# Side-chain changes in a nanobody against mouse Tldc2

The target is mouse TLD domain-containing protein 2 (Tldc2): MEDTLSGEEGEEEEEEEPAPAPAPQDPVEPQLTEASQVLGASEIKQLSLHLPPRVTGHPWSLVFCTSRDGFSLRRLYRQMEGHSGPVLLLLRDQDGQMFGAFSSSAIRLSKGFYGTGETFLFSFSPQLKVFKWTGHNSFFVKGDLDSLMMGSGSGQFGLWLDGDLYHGGSYPCATFNNEVLARREQFCIKELEAWVLS

The starting nanobody, numbered sequentially rather than by an antibody scheme, is: EVQLLESGGGEVQPGGSLRLSCAASGFTFSDYEISWYRQAPGKQREWVSTIYSGGSTQYAESVKGRFTISRDNAKNTLYLQMSSLRAEDTAVYYCATDEYTLSKYTYVNFAYWGQGTLVTVKP

The predicted pose of the binder on its target:
């Protein structure tokens, strides 16, 4: 099995190489400020390979998790204040499925959709699938008082989260041409984490 | 001015019960979700429970089945009925809510916290 908790690779005794540098051509494992309750070391390593180069070398800082901060979208918006992003949302549902999104910018209340084509959705089943921008529209992120939406088209959302951060949904959408991210179109969240990568 | 005031804390034996209250004023209480948090000495503040404006509830895993959140909108009061108390429930308990206001061009969130009420479960 691969390394487990701390996301550190490998063997017990590496001889003396210089400490890994955060360089674009030598991707290093991300440094998390604390352990994720959603993804293990293997999933974190896999996901990190799909992140844009501009976040390479930046630690992942946990700014919100439902078990600590509460099942409340309003609390998520509160904890995002002062952060510009980018943000990684990691979800584990009650069926044990792991999925989420990378947002090019902070999660916030908005009057319309915002973000850039760096935004993507992902799922593990158990292999990582990444659903990148199709170019068909620019409906990346929309933050309402009682819902958070990522990806849209034809009246459905790629990822939809209720204001209680317990109920959610996922449908294929034109923005990402994604599959349903969870086992079913409707899901209940066991844990949601928001990480800032800047 | 928004104010939240907790009361009902005290000392209790393991397995005992307490009822906490949070008196709210300065906003339309019935329109807001409102939560309990707790902080044990030397630890990070942690979420306990939320009751939403529609009356649905959520609980932290550590308190499910032992704590019941409720609200009385006529009295602008939030409650936490705690039972089967354990030593690890010892903490200062806070009620909290968030207010959203459209300010100029965007929404602004203000967090409000009470002063807290101490619950001590004797070992």
């Amino acid at each position: 099995m691969e390394d487990t908790l701390s996301g550190e690779e490998g063997e017990e005794e590496e001889e003396e190489e210089p400490a890994p540098a955060p360089a674009p051509q030598d991707p290093v494992e991300p440094q998390l400020t604390e352990a994720s309750q959603v993804l293990g070391a293997s999933e974190i390593k896999q996901l990190s390979l799909h992140l844009p180069p501009r976040v390479t070398g930046h630690p992942w800082s946990l700014v919100f998790c439902t078990s600590r901060d509460g099942f409340s979208l309003r609390r998520l918006y509160r904890q995002m204040e002062g952060h510009s992003g980018p943000v990684l949302l990691l979800l584990r549902d009650q069926d044990g499925q792991m999925f989420g999104a990378f947002s090019s910018s902070a999660i916030r209340l908005s009057k319309g959709f915002y973000g850039t084509g760096e935004t993507f959705l992902f799922s593990f089943s158990p292999q990582l699938k990444v659903f990148k921008w199709t170019g068909h529209n620019s409906f990346f992120v929309k933050g309402d008082l009682d819902s958070l939406m990522m990806g849209s088209g034809s009246g459905q959302f790629g990822l939809w989260l209720d204001g209680d951060l317990y109920h959610g949904g996922s449908y294929p959408c034109a923005t990402f041409n994604n599959e349903v991210l969870a086992r079913r179109e409707q899901f209940c969240i066991k844990e949601l984490e928001a990480w800032v990568l800047s | 001015e928004v104010q939240l005031l907790e009361s009902g804390g005290g000392e209790v034996q393991p397995g005992g019960s307490l009822r906490l209250s949070c008196a709210a004023s300065g906003f339309t209480f019935s329109d807001y979700e409102i939560s309990w948090y707790r902080q044990a000495p030397g630890k990070q503040r942690e979420w306990v429970s939320t009751i939403y404006s529609g009356g649905s509830t959520q609980y932290a895993e550590s308190v499910k089945g032992r704590f019941t959140i409720s609200r009385d909108n006529a009295k602008n009061t939030l409650y936490l009925q705690m039972s089967s108390l354990r030593a690890e429930d010892t903490a200062v308990y806070y009620c909290a809510t968030d207010e959203y206001t459209l300010s100029k061009y965007t929404y602004v969130n203000f967090a409000y916290w009470g002063q807290g009420t101490l619950v001590t479960v004797k070992p």

Every structure and binding outcome here is a computed prediction, not a measurement.

## CDR2 beside target F71 and Y166

When Q58R is introduced into the starting nanobody, predicted binding declines sharply. Binder Q58 sits in CDR2 and rests against the ring of target Y166. With arginine there, the complex has no reliable pose, so we cannot read new contacts. A longer, positively charged side chain may fit poorly beside this aromatic residue.

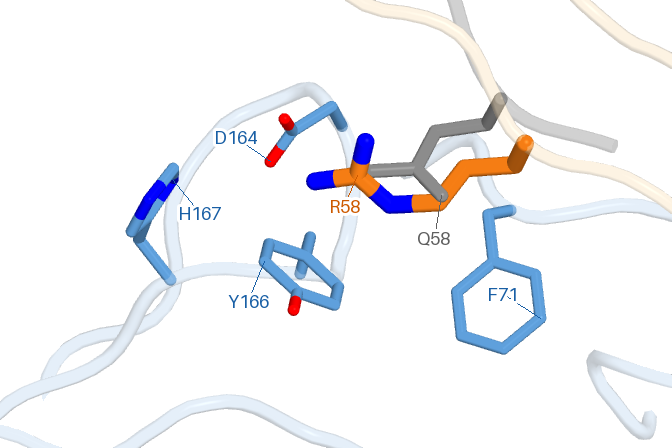
Q58R is shown near target F71, D164, Y166 and H167, with the old side chain gray, the new one orange and target residues blue. Each close-up shows one of several predicted models, with close polar atoms joined by dashes; the text counts only contacts that most of the models share.

Benchmarked against the working design, still the starting sequence, Q58S ranks far lower for predicted binding. Again the model cannot place the nanobody with confidence. Serine is polar like glutamine, but it may be too small to replace the contact with target Y166.

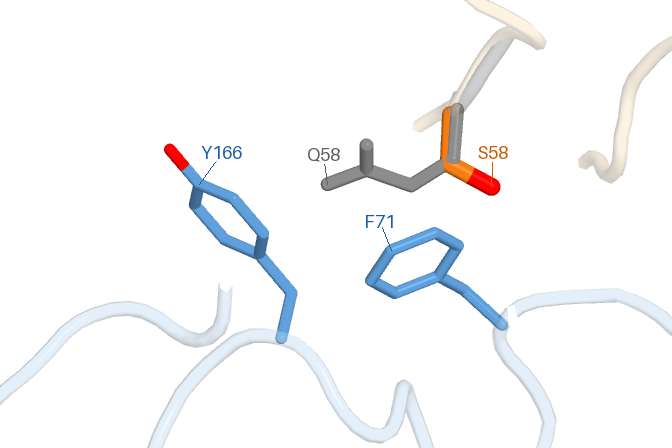
Q58S is shown with target F71 and Y166.

With Q58N, engagement with the target likely strengthens. Asparagine keeps the amide on a side chain one carbon shorter, and where glutamine leaned on target Y166, it only grazes F71 and Y166. Such light contact does not itself explain the gain, though a compact amide may settle more easily beside the two rings. Q58N enters the working design.

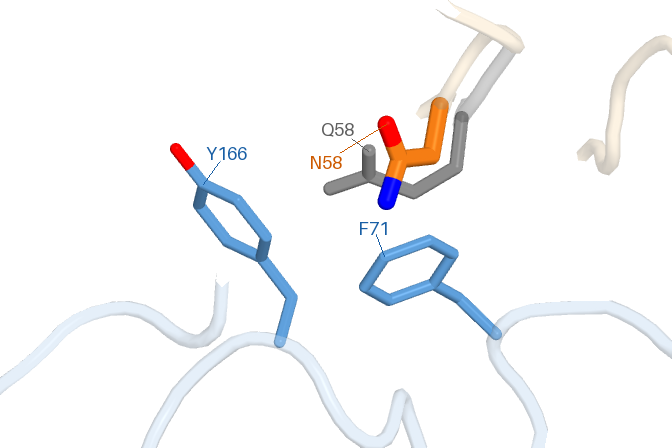
Q58N is shown with target F71 and Y166.

## CDR3 opposite target R75 and K111

For D98S, the prediction is that binding is far down. Binder D98, in CDR3, forms a salt bridge with R75 on a target helix. Serine cannot supply that charge, and the nanobody adopts a different pose, with S98 against target F139. The shift suggests that the salt bridge helps locate the binder, and D98 stays.

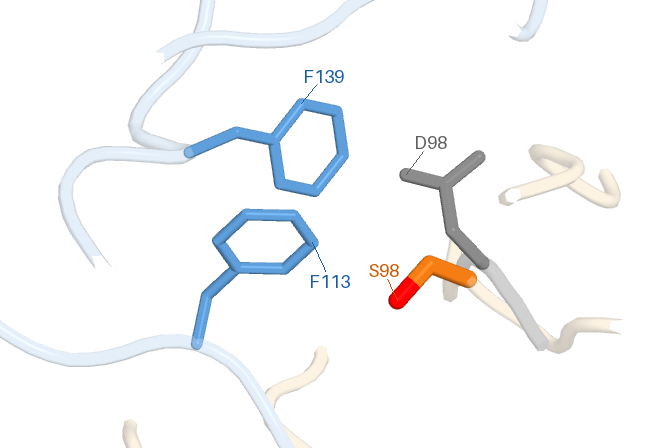
D98S is shown near target F113 and F139, with the old binder laid onto the new pose.

When Y105V goes into the working design, predicted binding holds about steady. The CDR3 tyrosine only brushes target K111. The valine variant makes a backbone hydrogen bond to that lysine, and binder A111 gains contact with target R78. The ring therefore seems dispensable, but the new contacts bring no clear advantage, and the change is not carried forward.

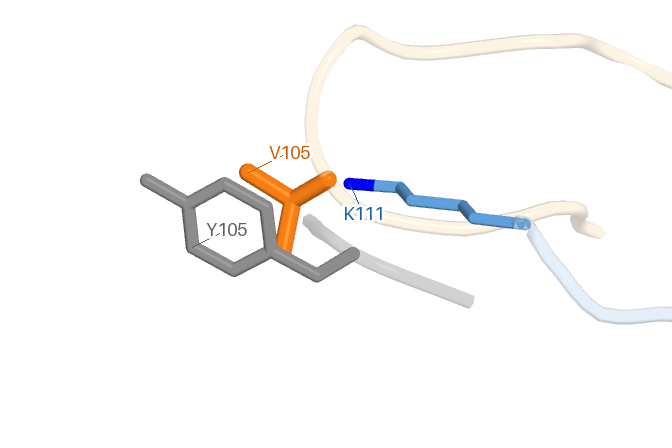
Y105V is shown with target K111.

## The tyrosines of CDR2 and CDR3

Compared with the working design, Y52F ranks far lower for modelled binding. Binder Y52 hydrogen-bonds to the backbone of target F71 and lies against D164. Phenylalanine lacks only the hydroxyl, yet no dependable pose emerges. That points to the hydrogen bond as an important part of the CDR2 grip on this loop.

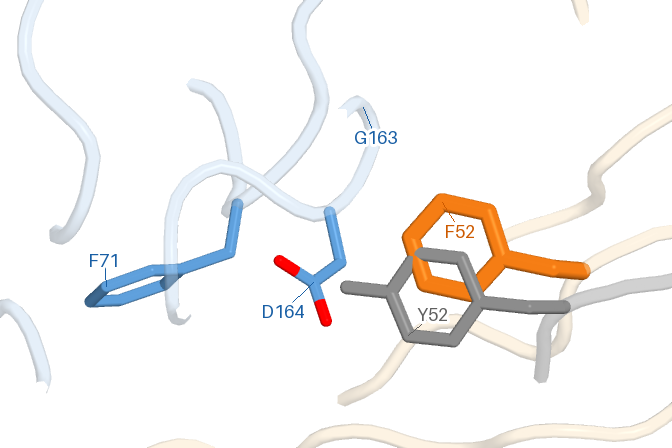
Y52F is shown with target F71, G163 and D164.

The Y100E variant's engagement likely fades a great deal. In CDR3, Y100 hydrogen-bonds to the backbone of target R74 and nestles against R74, L109 and L145. With glutamate, the binder's placement becomes uncertain. Presumably a charged carboxylate is a poor substitute for a broad ring beside leucines. Both tyrosines are kept.

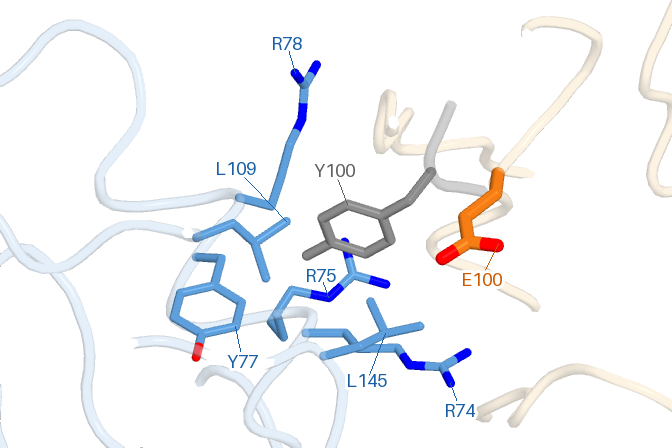
Y100E is shown with target R74, R75, Y77, R78, L109 and L145.

## Position 58 in CDR2

The computed call for N58A is that binding is steeply down. Asparagine touches target F71 and Y166 only lightly, but trimming it to a methyl group leaves no trustworthy pose. Taken with serine and arginine, this suggests that the position needs an amide of moderate size, although the contacts do not show why. N58 stays.

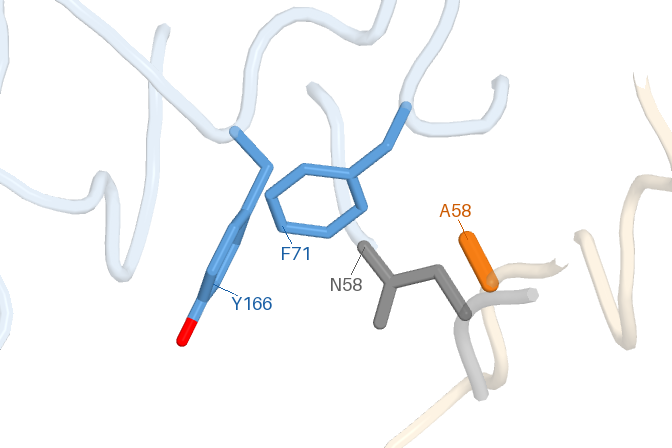
N58A is shown with target F71 and Y166.

## CDR3 along the basic patch

When Y105D is introduced, predicted binding improves. Like the tyrosine before it, the aspartate makes only glancing contact with target K111 in this model, while binder Y100 gains a hydrogen bond to the backbone of target R78. A negative charge near the lysine is plausibly favorable, which would fit neutral valine making little difference. The working design now carries Q58N and Y105D.

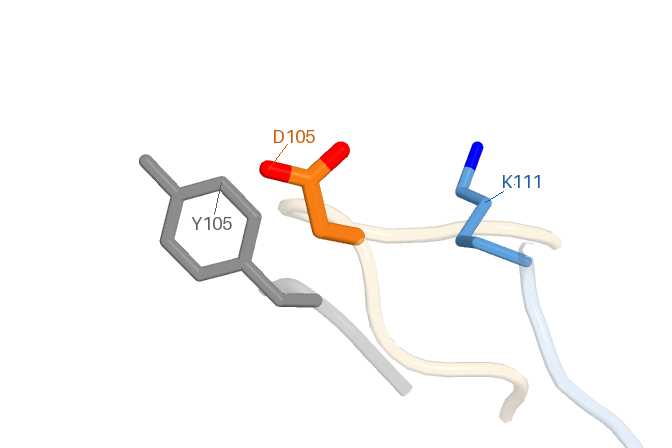
Y105D is shown with target K111.

Set against that working design, A111G ranks lower for predicted binding. Binder A111, in CDR3, rests its methyl group on target R78, which glycine hardly reaches. Contacts do appear elsewhere: binder Q44 and N109 hydrogen-bond to target R68 and E81 respectively, and binder D98 forms a salt bridge with target R78. They apparently do not make up for the lost packing, or perhaps for the flexibility glycine adds.

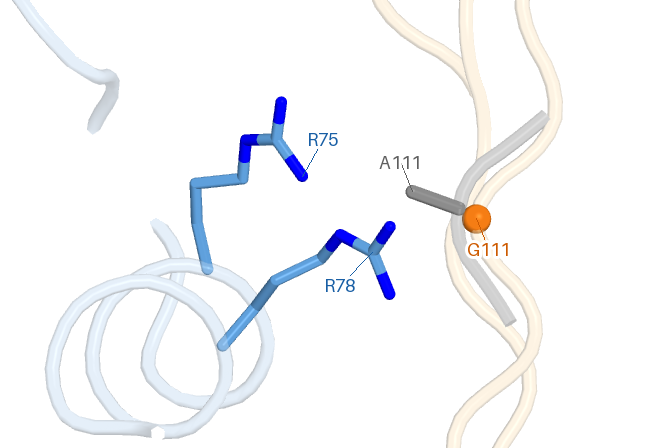
A111G is shown with target R75 and R78.

With A111I, engagement likely weakens. Isoleucine reaches target R75 as well as R78, binder Y37 comes against R75, and binder K104 gains a backbone hydrogen bond to target K111. However, binder Y100 loses its contact with target Y77 and its hydrogen bond to the R78 backbone, and binder Y107 parts from target L145. The branched side chain may be pushing CDR3 out of its seat, and alanine is retained at this step.

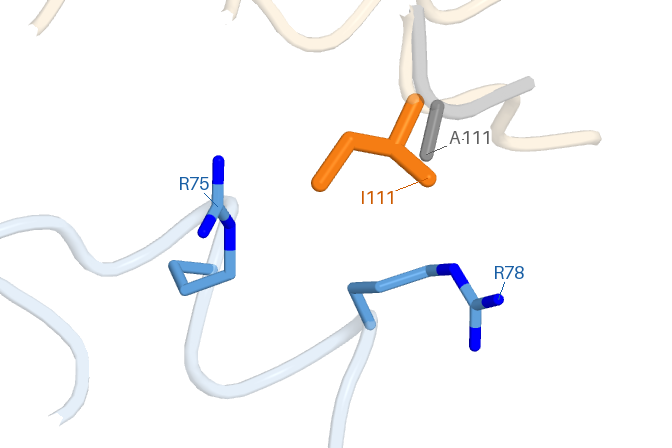
A111I is shown with target R75 and R78.

For D98W, the call is a large drop in predicted binding. Tryptophan gives up the salt bridge to target R75, instead lying against R74 and R78 and hydrogen-bonding to the R74 backbone. Binder Y37 and A96 gain contacts with target R75, and binder Q44 with target R68, while binder Y107 and N109 lose their packing on target L145 and R78 respectively. Since both a small and a large neutral replacement fare badly, the charge of D98 is probably what matters.

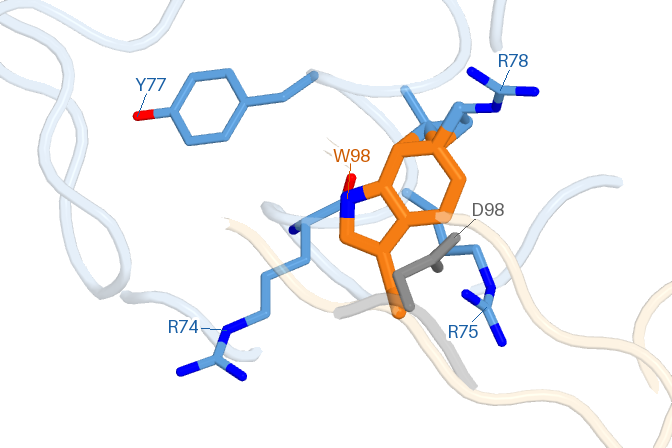
D98W is shown with target R74, R75, Y77 and R78.

When A111S goes into the working design, modelled binding improves. Alanine simply sat against target R78, whereas serine hydrogen-bonds to both R75 and R78. Binder Y107 loses its contact with target L145, a cost that appears tolerable. Serine seems to suit the site because it offers the arginines a polar partner, which glycine has no side chain to do, without isoleucine's bulk. A111S is carried forward.

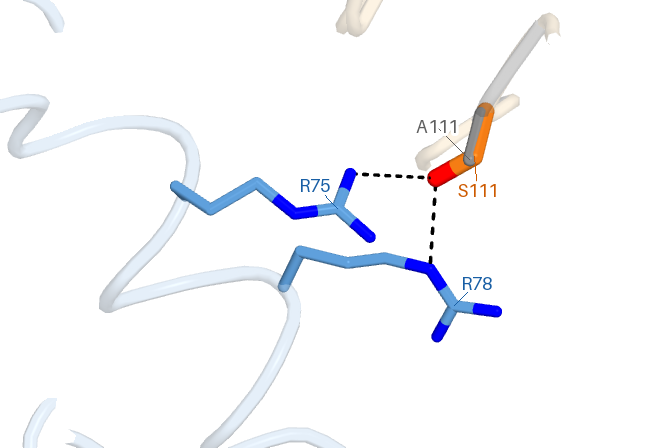
A111S is shown with target R75 and R78.

## CDR1 at target S72

Benchmarked against the updated working design, E33Q ranks far lower for predicted binding. Binder E33 hydrogen-bonds to target S72, and with glutamine the model finds no convincing pose. The two side chains are nearly the same shape, so the carboxylate probably matters, either as a stronger hydrogen-bond acceptor or as a charge near an arginine-rich surface. E33 stays.

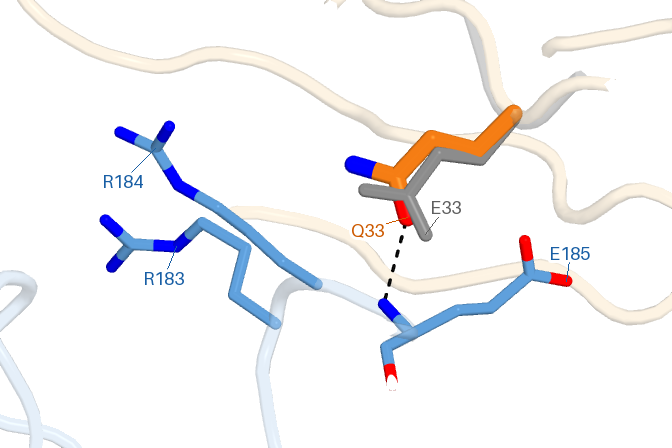
E33Q is shown near target R183, R184 and E185, with the old binder laid onto the new pose.

## The interface as a whole

The best design of the series combines Q58N, Y105D and A111S. Its modelled interface is confident, and it ranks far above the start for predicted binding.

Its sequence is: EVQLLESGGGEVQPGGSLRLSCAASGFTFSDYEISWYRQAPGKQREWVSTIYSGGSTNYAESVKGRFTISRDNAKNTLYLQMSSLRAEDTAVYYCATDEYTLSKDTYVNFSYWGQGTLVTVKP

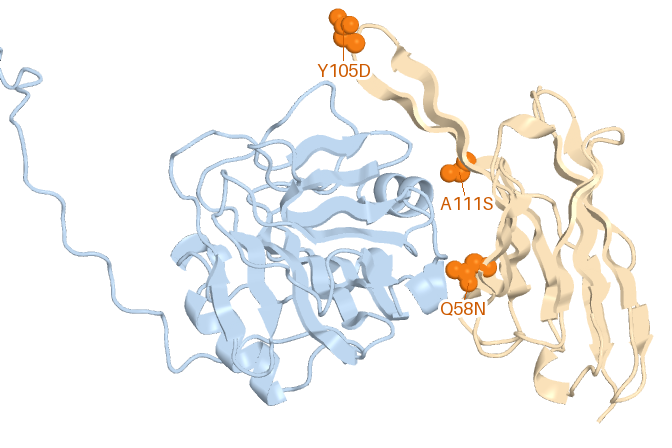
The final complex is shown with the target pale blue, the binder pale orange and side chains that differ from the start as orange spheres.

In this model, the framework holds the target segment from R68 to F71. Binder W47 makes a backbone-to-backbone hydrogen bond with R68 and covers D69, G70 and F71, while binder Y37 bonds to the D69 backbone and binder Q44 to R68. In CDR3, Y107 lies against target L109, and N109 meets target R78 and E81. None of these binder positions is varied, so their roles rest on the structure alone.

Among the positions that are varied, the predictions favor tyrosine at binder 52 and 100, each combining packing with hydrogen bonding to the target backbone. They favor acidic side chains at 33, facing target S72, at 98, facing target R75, and at 105, which forms a salt bridge with target K111 in the final model. They also favor closely sized polar residues: asparagine at 58, against target F71, and serine at 111, bonding to target R75 and R78.

The predictions argue against neutralizing binder E33 or D98, removing the hydroxyl of Y52, or trading the ring of Y100 for an acid. They also disfavor very small or long basic side chains at 58, and either glycine or a bulky hydrophobic residue at 111, even when those two bring new contacts elsewhere.